Biochemist: How does this 91-residue minibinder sit on its target, a HIT domain-containing protein from the Terrabacteria group?

The starting design is: SRAEEILRQLEAAVAAQAEKDLTPEERRLLERAEAAIPRLRAGIRNGSLSPQEIGVYMTKIYLIYEHLDTGGEMVSPRAAERAVDGADAIQ

The target is: MDIFCKIINNEIPSYTIYEDEIVKVFLDVNPNHIGHTLIVPKKHYQDFFDIDEEALHHILKVAKEIAALLKERLNYDGISLCENNGLGQEVKHFHLHLIPKYNNEEKLSLEEVYNKLK

Predicted complex (target, then binder):
Amino acid sequence: MDIFCKIINNEIPSYTIYEDEIVKVFLDVNPNHIGHTLIVPKKHYQDFFDIDEEALHHILKVAKEIAALLKERLNYDGISLCENNGLGQEVKHFHLHLIPKYNNEEKLSLEEVYNKLK
Amino acid sequence: SRAEEILRQLEAAVAAQAEKDLTPEERRLLERAEAAIPRLRAGIRNGSLSPQEIGVYMTKIYLIYEHLDTGGEMVSPRAAERAVDGADAIQ
Repeated sequence: MDIFCKIINNEIPSYTIYEDEIVKVFLDVNPNHIGHTLIVPKKHYQDFFDIDEEALHHILKVAKEIAALLKERLNYDGISLCENNGLGQEVKHFHLHLIPKYNNEEKLSLEEVYNKLK
Repeated sequence: SRAEEILRQLEAAVAAQAEKDLTPEERRLLERAEAAIPRLRAGIRNGSLSPQEIGVYMTKIYLIYEHLDTGGEMVSPRAAERAVDGADAIQ
């Protein structure tokens, strides 16, 4: 039972910005840039090679919607989507990173970012 | 409270790691997690933290715990180190 499982089960609160039957979407507690967001499947998949295509398709559909929300509310200048496997994967539960990029980044707390997105 | 019950469970899990044969780096991580717990408990009890803020700090402590518990297999050393930096910020 990993940390993402605990967040998904509401055992540990998160800055959740979207949730459905397949995924939970919340802010990374150690963001690289403001608005750094994780899309996490509720079913445990270890990595890109383990996740089934239906779940992956849904995650990418949600990613488009979340990226649009992040643009609308945080006005990023660019955005990276990444998913790490093996050496670069920091938590062994599949998660897609959405990492906004800014020419002039505001200094906002997680709470302030959440308030702009909710 | 529910938050205090979860924290008590996390505290016990963290404390159990002290019984393992830890490297010096792992022992430092353990000590930082142990130091963060009473600060978080105080923040919960005095009402200074929102539920989401409590969740952030619990997540950081849990990342350190999972790294220790699984010998780095579930949570990388880098993730644990980043979590330490944030856990020290508890008021």

Structural biologist: Every structure here is predicted, and every binding outcome is computed from its interface rather than measured. The binder's third helix lies across target I3, I12, Y15 and V29. The following loop makes backbone hydrogen bonds to target E90 and K92, and binder R78 and R82, in helix 4, form salt bridges with that E90.

Biochemist: What does Y62Q+E66T do to the binder?

Structural biologist: Predicted affinity is far lower. In helix 3, Y62 rests against target I3 and K6, while E66 meets target D2 and hydrogen-bonds to the I3 backbone. The variant cannot be placed reliably, which suggests this patch anchors the binder, though the edits can't be separated.

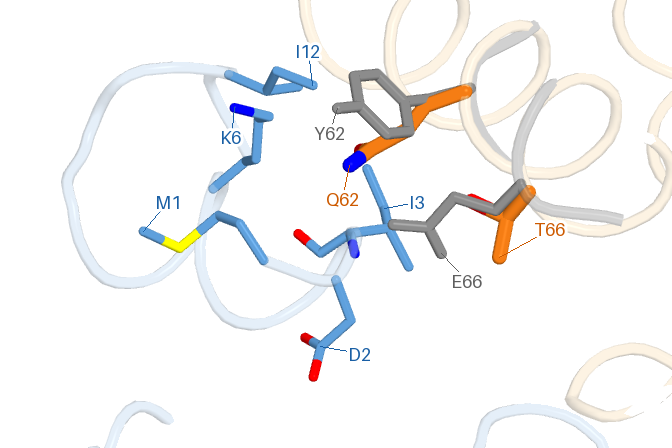
Y62Q+E66T laid onto the earlier pose near target D2, I3 and K6, with old side chains gray, new ones orange and target residues blue. Throughout, dashed lines are the polar contacts of just the one model drawn; the text counts only contacts that most of the models share.

Biochemist: What about K60Q?

Structural biologist: It is predicted to improve binding, and becomes the working design. This helix 3 position stays against target V29, but trades a hydrogen bond to that residue's backbone for one to target N30. Glutamine's amide can both donate and accept, which may suit asparagine.

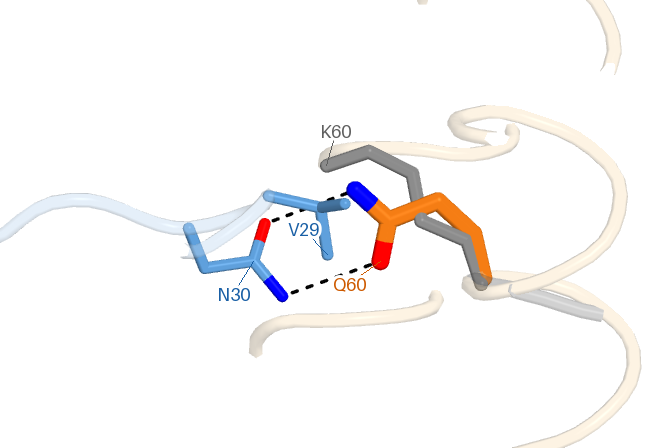
K60Q beside target V29 and N30.

Biochemist: And E53Y+S76N?

Structural biologist: That scores below the working design. Y53, in helix 3, removes a negative charge near target E111 but only grazes target Y15. In the loop, N76 loses serine's backbone bond to target E90. The binder shifts and its bond to target K92 goes too, possibly outweighing any relief of repulsion.

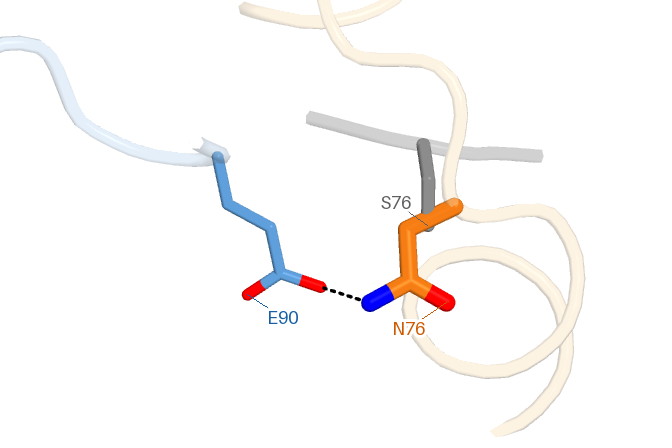
S76N near target E90, with the old binder laid onto the new pose.

Biochemist: How does L63A fare?

Structural biologist: The modelled interaction gets weaker. L63, in helix 3, only brushes target I3, N30 and V91, but alanine keeps no lasting contact, and binder R82 loses its hydrogen bond to target N32. Leucine may fill space that steadies its neighbours.

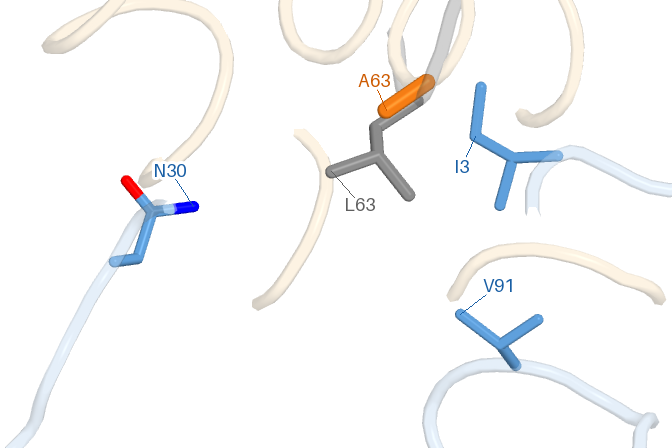
L63A with target I3, N30 and V91.

Biochemist: What about R2S+L63D?

Structural biologist: It is predicted to impair binding severely, and no reliable pose emerges. R2, in helix 1, hardly reaches target E11, so I suspect D63 more: burying a charge beside target I3 and V91 should be costly.

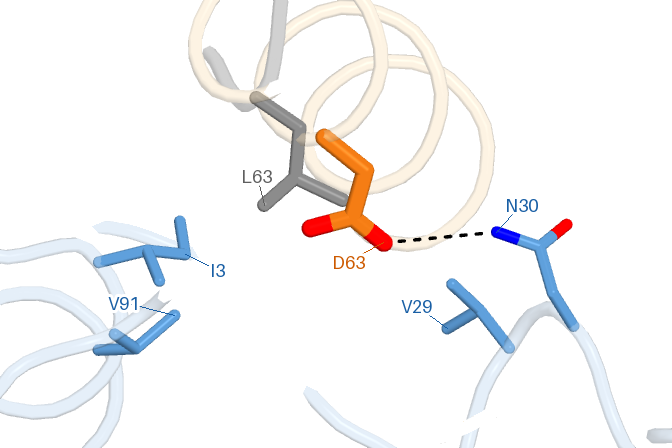
L63D among target I3, V29, N30 and V91.

Biochemist: And R2E+M74E?

Structural biologist: Predicted affinity is higher, so both edits join the working design. E2 has no persistent target contact. In the loop, E74 keeps methionine's packing and backbone bond with target K92. An acid beside that lysine could be favorable, but no salt bridge appears and neither edit is isolated.

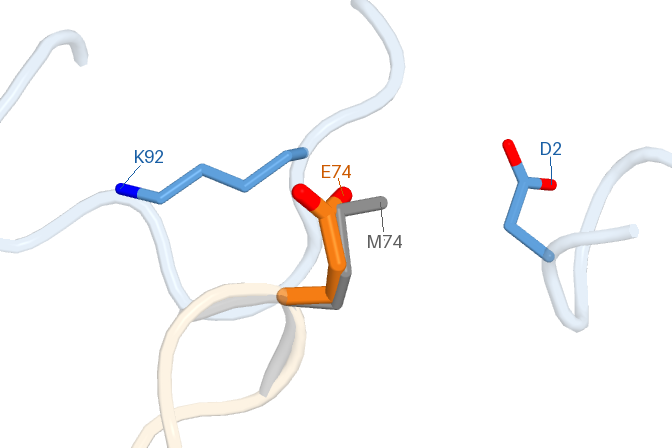
M74E near target D2 and K92.

Biochemist: What happens with T59L?

Structural biologist: The modelled interaction gets much weaker. In mid-helix 3, leucine retains threonine's contacts with target I3 and V29 and adds target I7. However, binder Y62 and E66 lose their hydrogen bonds to the target's N-terminal backbone. The larger side chain may wedge these surfaces apart.

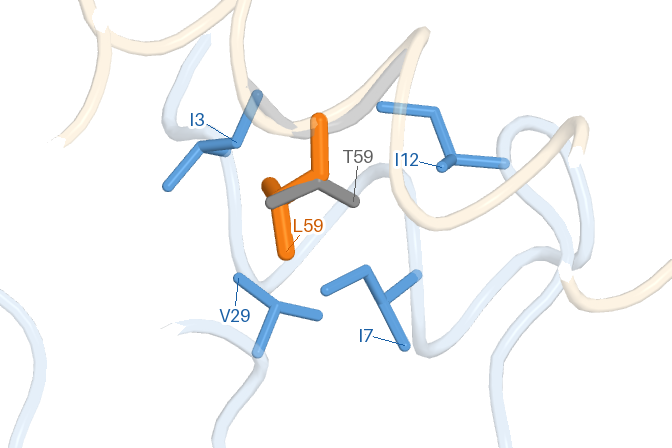
T59L among target I3, I7, I12 and V29.

Biochemist: How about I6M+A87V?

Structural biologist: This design scores above the working design and replaces it. M6, in helix 1, settles against target E11, which isoleucine only skimmed, perhaps because methionine reaches farther. Position 87, in helix 4, stays out of steady contact. Binder R78 gains packing with target E90 while R82 lets go of target N30 and N32, so the contacts explain the gain only partly.

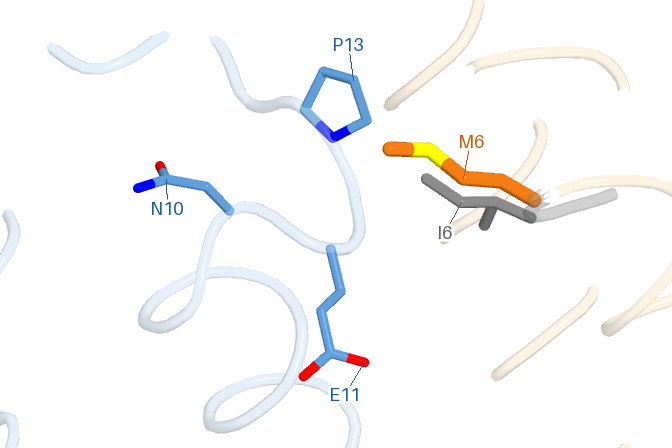
I6M beside target N10, E11 and P13.

Biochemist: What does G55M+E73P+E74D do?

Structural biologist: Predicted affinity is much lower, with no dependable placement. G55, in helix 3, lies close to target I12 and P13, where methionine may not fit. Proline could also distort the loop where E74 bonds to target K92. Any of these edits might be responsible.

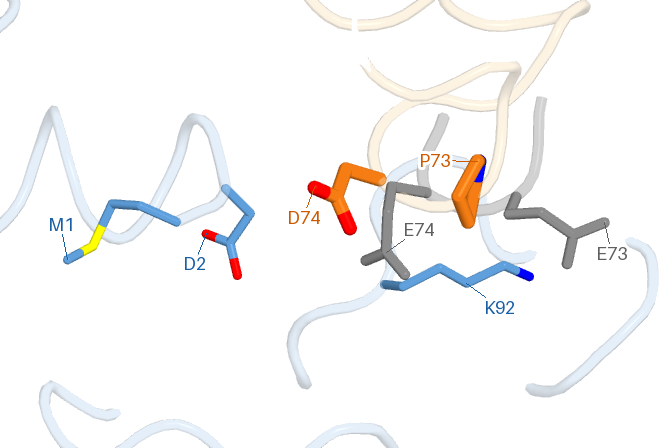
E73P+E74D near target M1, D2 and K92.

Biochemist: And M58Q+D88E?

Structural biologist: The pair is predicted to impair binding. Q58, in helix 3, still meets target I12, but binder Y62 loses its contact there. Position 88, in helix 4, has no steady partner on the target either way. A polar amide probably suits isoleucine less well than methionine does.

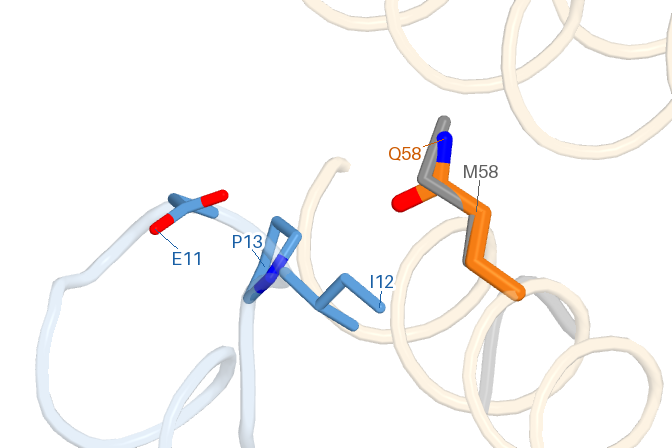
M58Q with target E11, I12 and P13.

Biochemist: What about S50Y+M58Y?

Structural biologist: It scores far below the working design. Loop residue S50 hydrogen-bonds to target E111, whereas tyrosine merely leans on it. Y58 keeps contact with target I12, and binder Y62 again loses it. The missing bond or a poorer fit around I12 could each contribute.

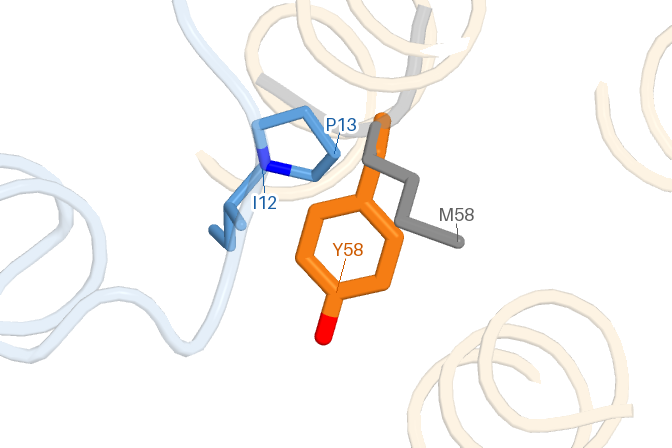
M58Y beside target I12 and P13.

Biochemist: How does G47P+I54L+E81D fare?

Structural biologist: The modelled interaction gets stronger, making this the working design. These positions, in a loop, helix 3 and helix 4 respectively, have no steady target contact before or after. Elsewhere, binder E2 and M6 gain packing with target E11 and I12, while V56 leaves target L110 and Q60 leaves target V29. The effect may come through the binder's own shape; the contacts don't settle it.

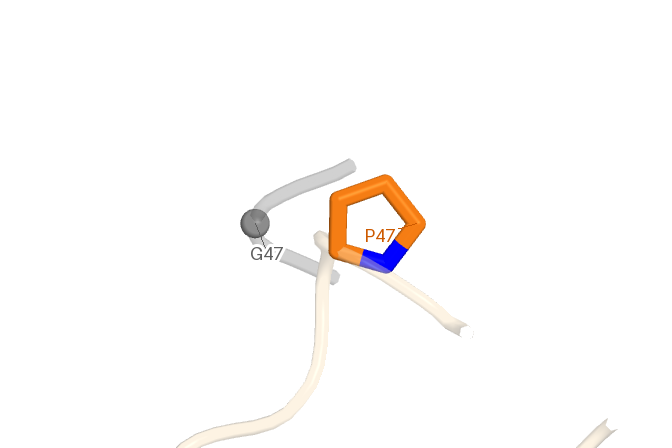
G47P, with no target residue close enough to be drawn.

Biochemist: And Q52Y+S76T?

Structural biologist: Predicted affinity is far lower. Y52, early in helix 3, extends glutamine's contact with target Y15 to target S14 and Y114, and T76 preserves the loop's bond to target E90. Helix 1 loses its packing with target E11 and I12, so accommodating the added bulk may cost contacts elsewhere.

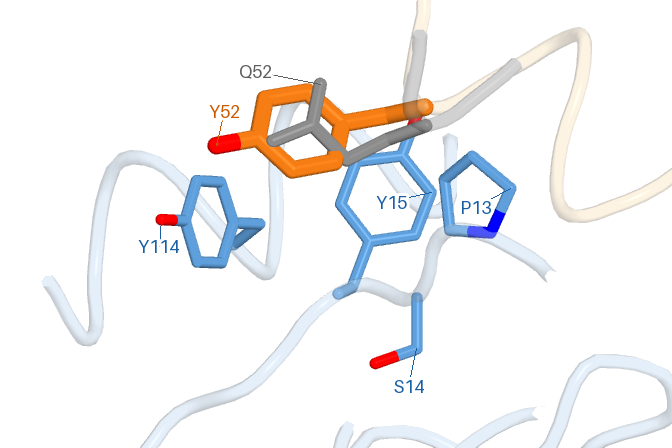
Q52Y among target P13, S14, Y15 and Y114.

Biochemist: What happens with E2K+V56L+A79G?

Structural biologist: Together they are predicted to impair binding greatly. K2 loses contact with target E11 despite the opposite charge, and G79, in helix 4, gives up alanine's packing with target E90. L56, in helix 3, keeps target V29 and reaches target L110, but the binder shifts and its L63 leaves target I3. No single edit can be blamed.

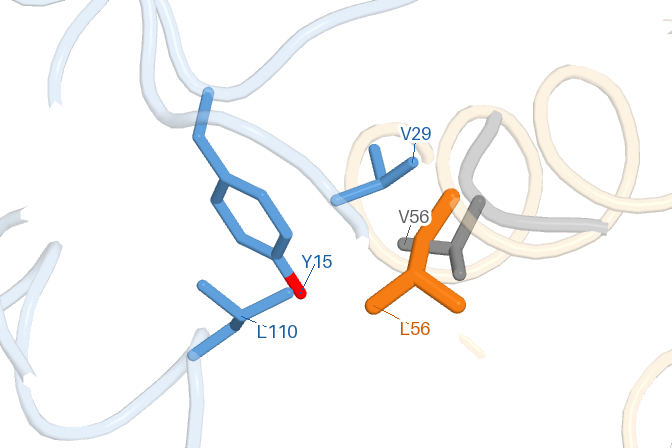
V56L with target Y15, V29 and L110.

Biochemist: How about G55A+R78E?

Structural biologist: The modelled interaction gets much weaker. A55 presses against target P13, which glycine scarcely reached. E78 loses arginine's salt bridge with target E90 and puts an acid beside an acid, a plausible penalty.

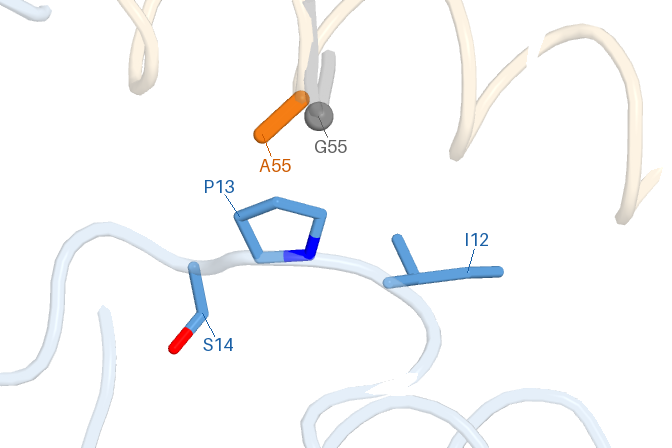
G55A beside target I12, P13 and S14.

Biochemist: What does E66F do?

Structural biologist: Predicted affinity is lower. The ring lies against target K6, abandoning target D2 and the hydrogen bond to the target's I3 backbone. Phenylalanine's side chain cannot replace that bond, and its packing apparently doesn't compensate.

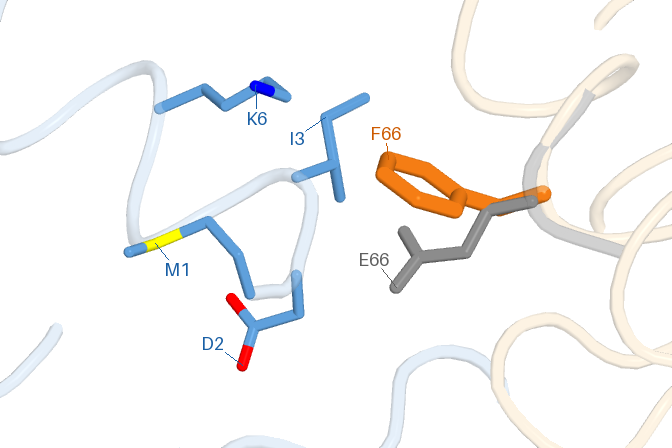
E66F near target M1, D2, I3 and K6.

Biochemist: And N46S+G55A?

Structural biologist: That design scores far below the working design. Loop position 46 has no lasting target contact with either residue, while A55 again meets target P13, and binder E74 comes near the like-charged target D2. Even a methyl group may be too much at 55, although G55A never appears alone.

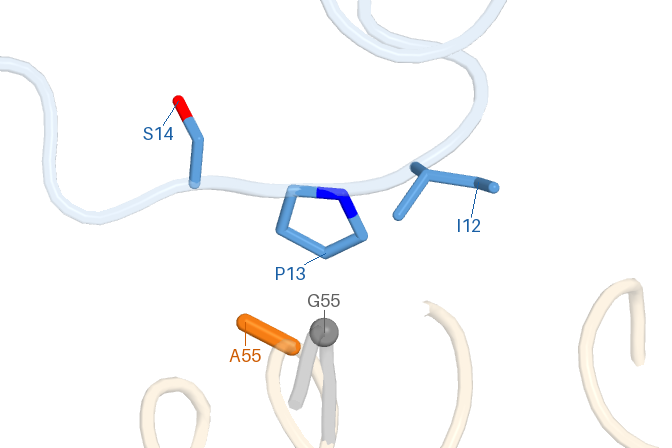
G55A with target I12, P13 and S14.

Biochemist: What about Q52F?

Structural biologist: It is predicted to impair binding. Like tyrosine, phenylalanine touches target S14 and Y114 as well as Y15, and binder E53 no longer sits near target E111. These contacts don't explain the loss, but both rings faring poorly suggests this site prefers a slimmer, polar side chain.

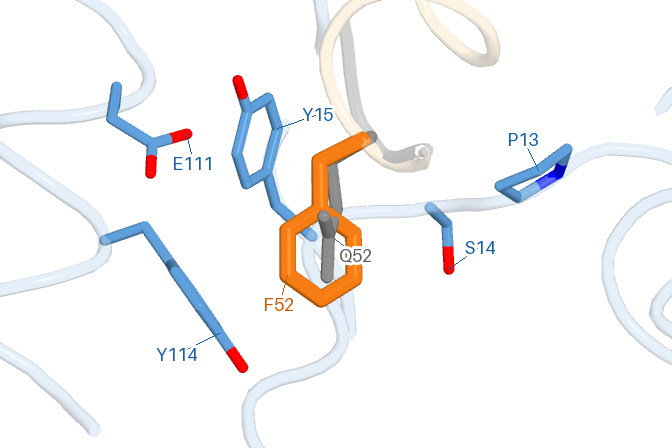
Q52F among target S14, Y15, E111 and Y114.

Biochemist: Which design is best overall?

Structural biologist: The one carrying R2E+I6M+G47P+I54L+K60Q+M74E+E81D+A87V, whose predicted affinity is far higher than the starting design's.

Its sequence is: SEAEEMLRQLEAAVAAQAEKDLTPEERRLLERAEAAIPRLRAGIRNPSLSPQELGVYMTQIYLIYEHLDTGGEEVSPRAADRAVDGVDAIQ

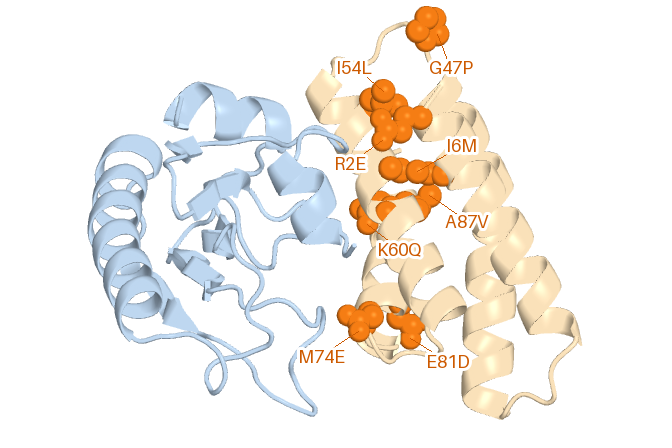
The final complex, with the target pale blue, the binder pale orange and side chains that differ from the start as orange spheres.

Biochemist: So what does this target want from a binder?

Structural biologist: The predictions favor a closely fitted helix 3, with V56, M58, T59, Y62 and L63 covering the nonpolar surface of target I3, I12 and V29. Around that patch they favor polar partners: Q52 against target Y15, Q60 bonding to target N30, and E66 bonding to the target's I3 backbone. The binder's loop pairs its backbone with target K92 and E90 through E74 and S76, while its positive R78 and R82 and small A79 surround E90.

Single edits argue against leucine at binder position 59, alanine at 63 and phenylalanine at 52 or 66. With less certainty, combined edits argue against replacing G55 or M58, putting an acid at 63 or 78, or disturbing the loop's backbone bonds. Extra bulk in helix 3 often touches more of the target yet lowers predicted affinity, so the predictions favor side chains that fit the available space and preserve the surrounding hydrogen bonds.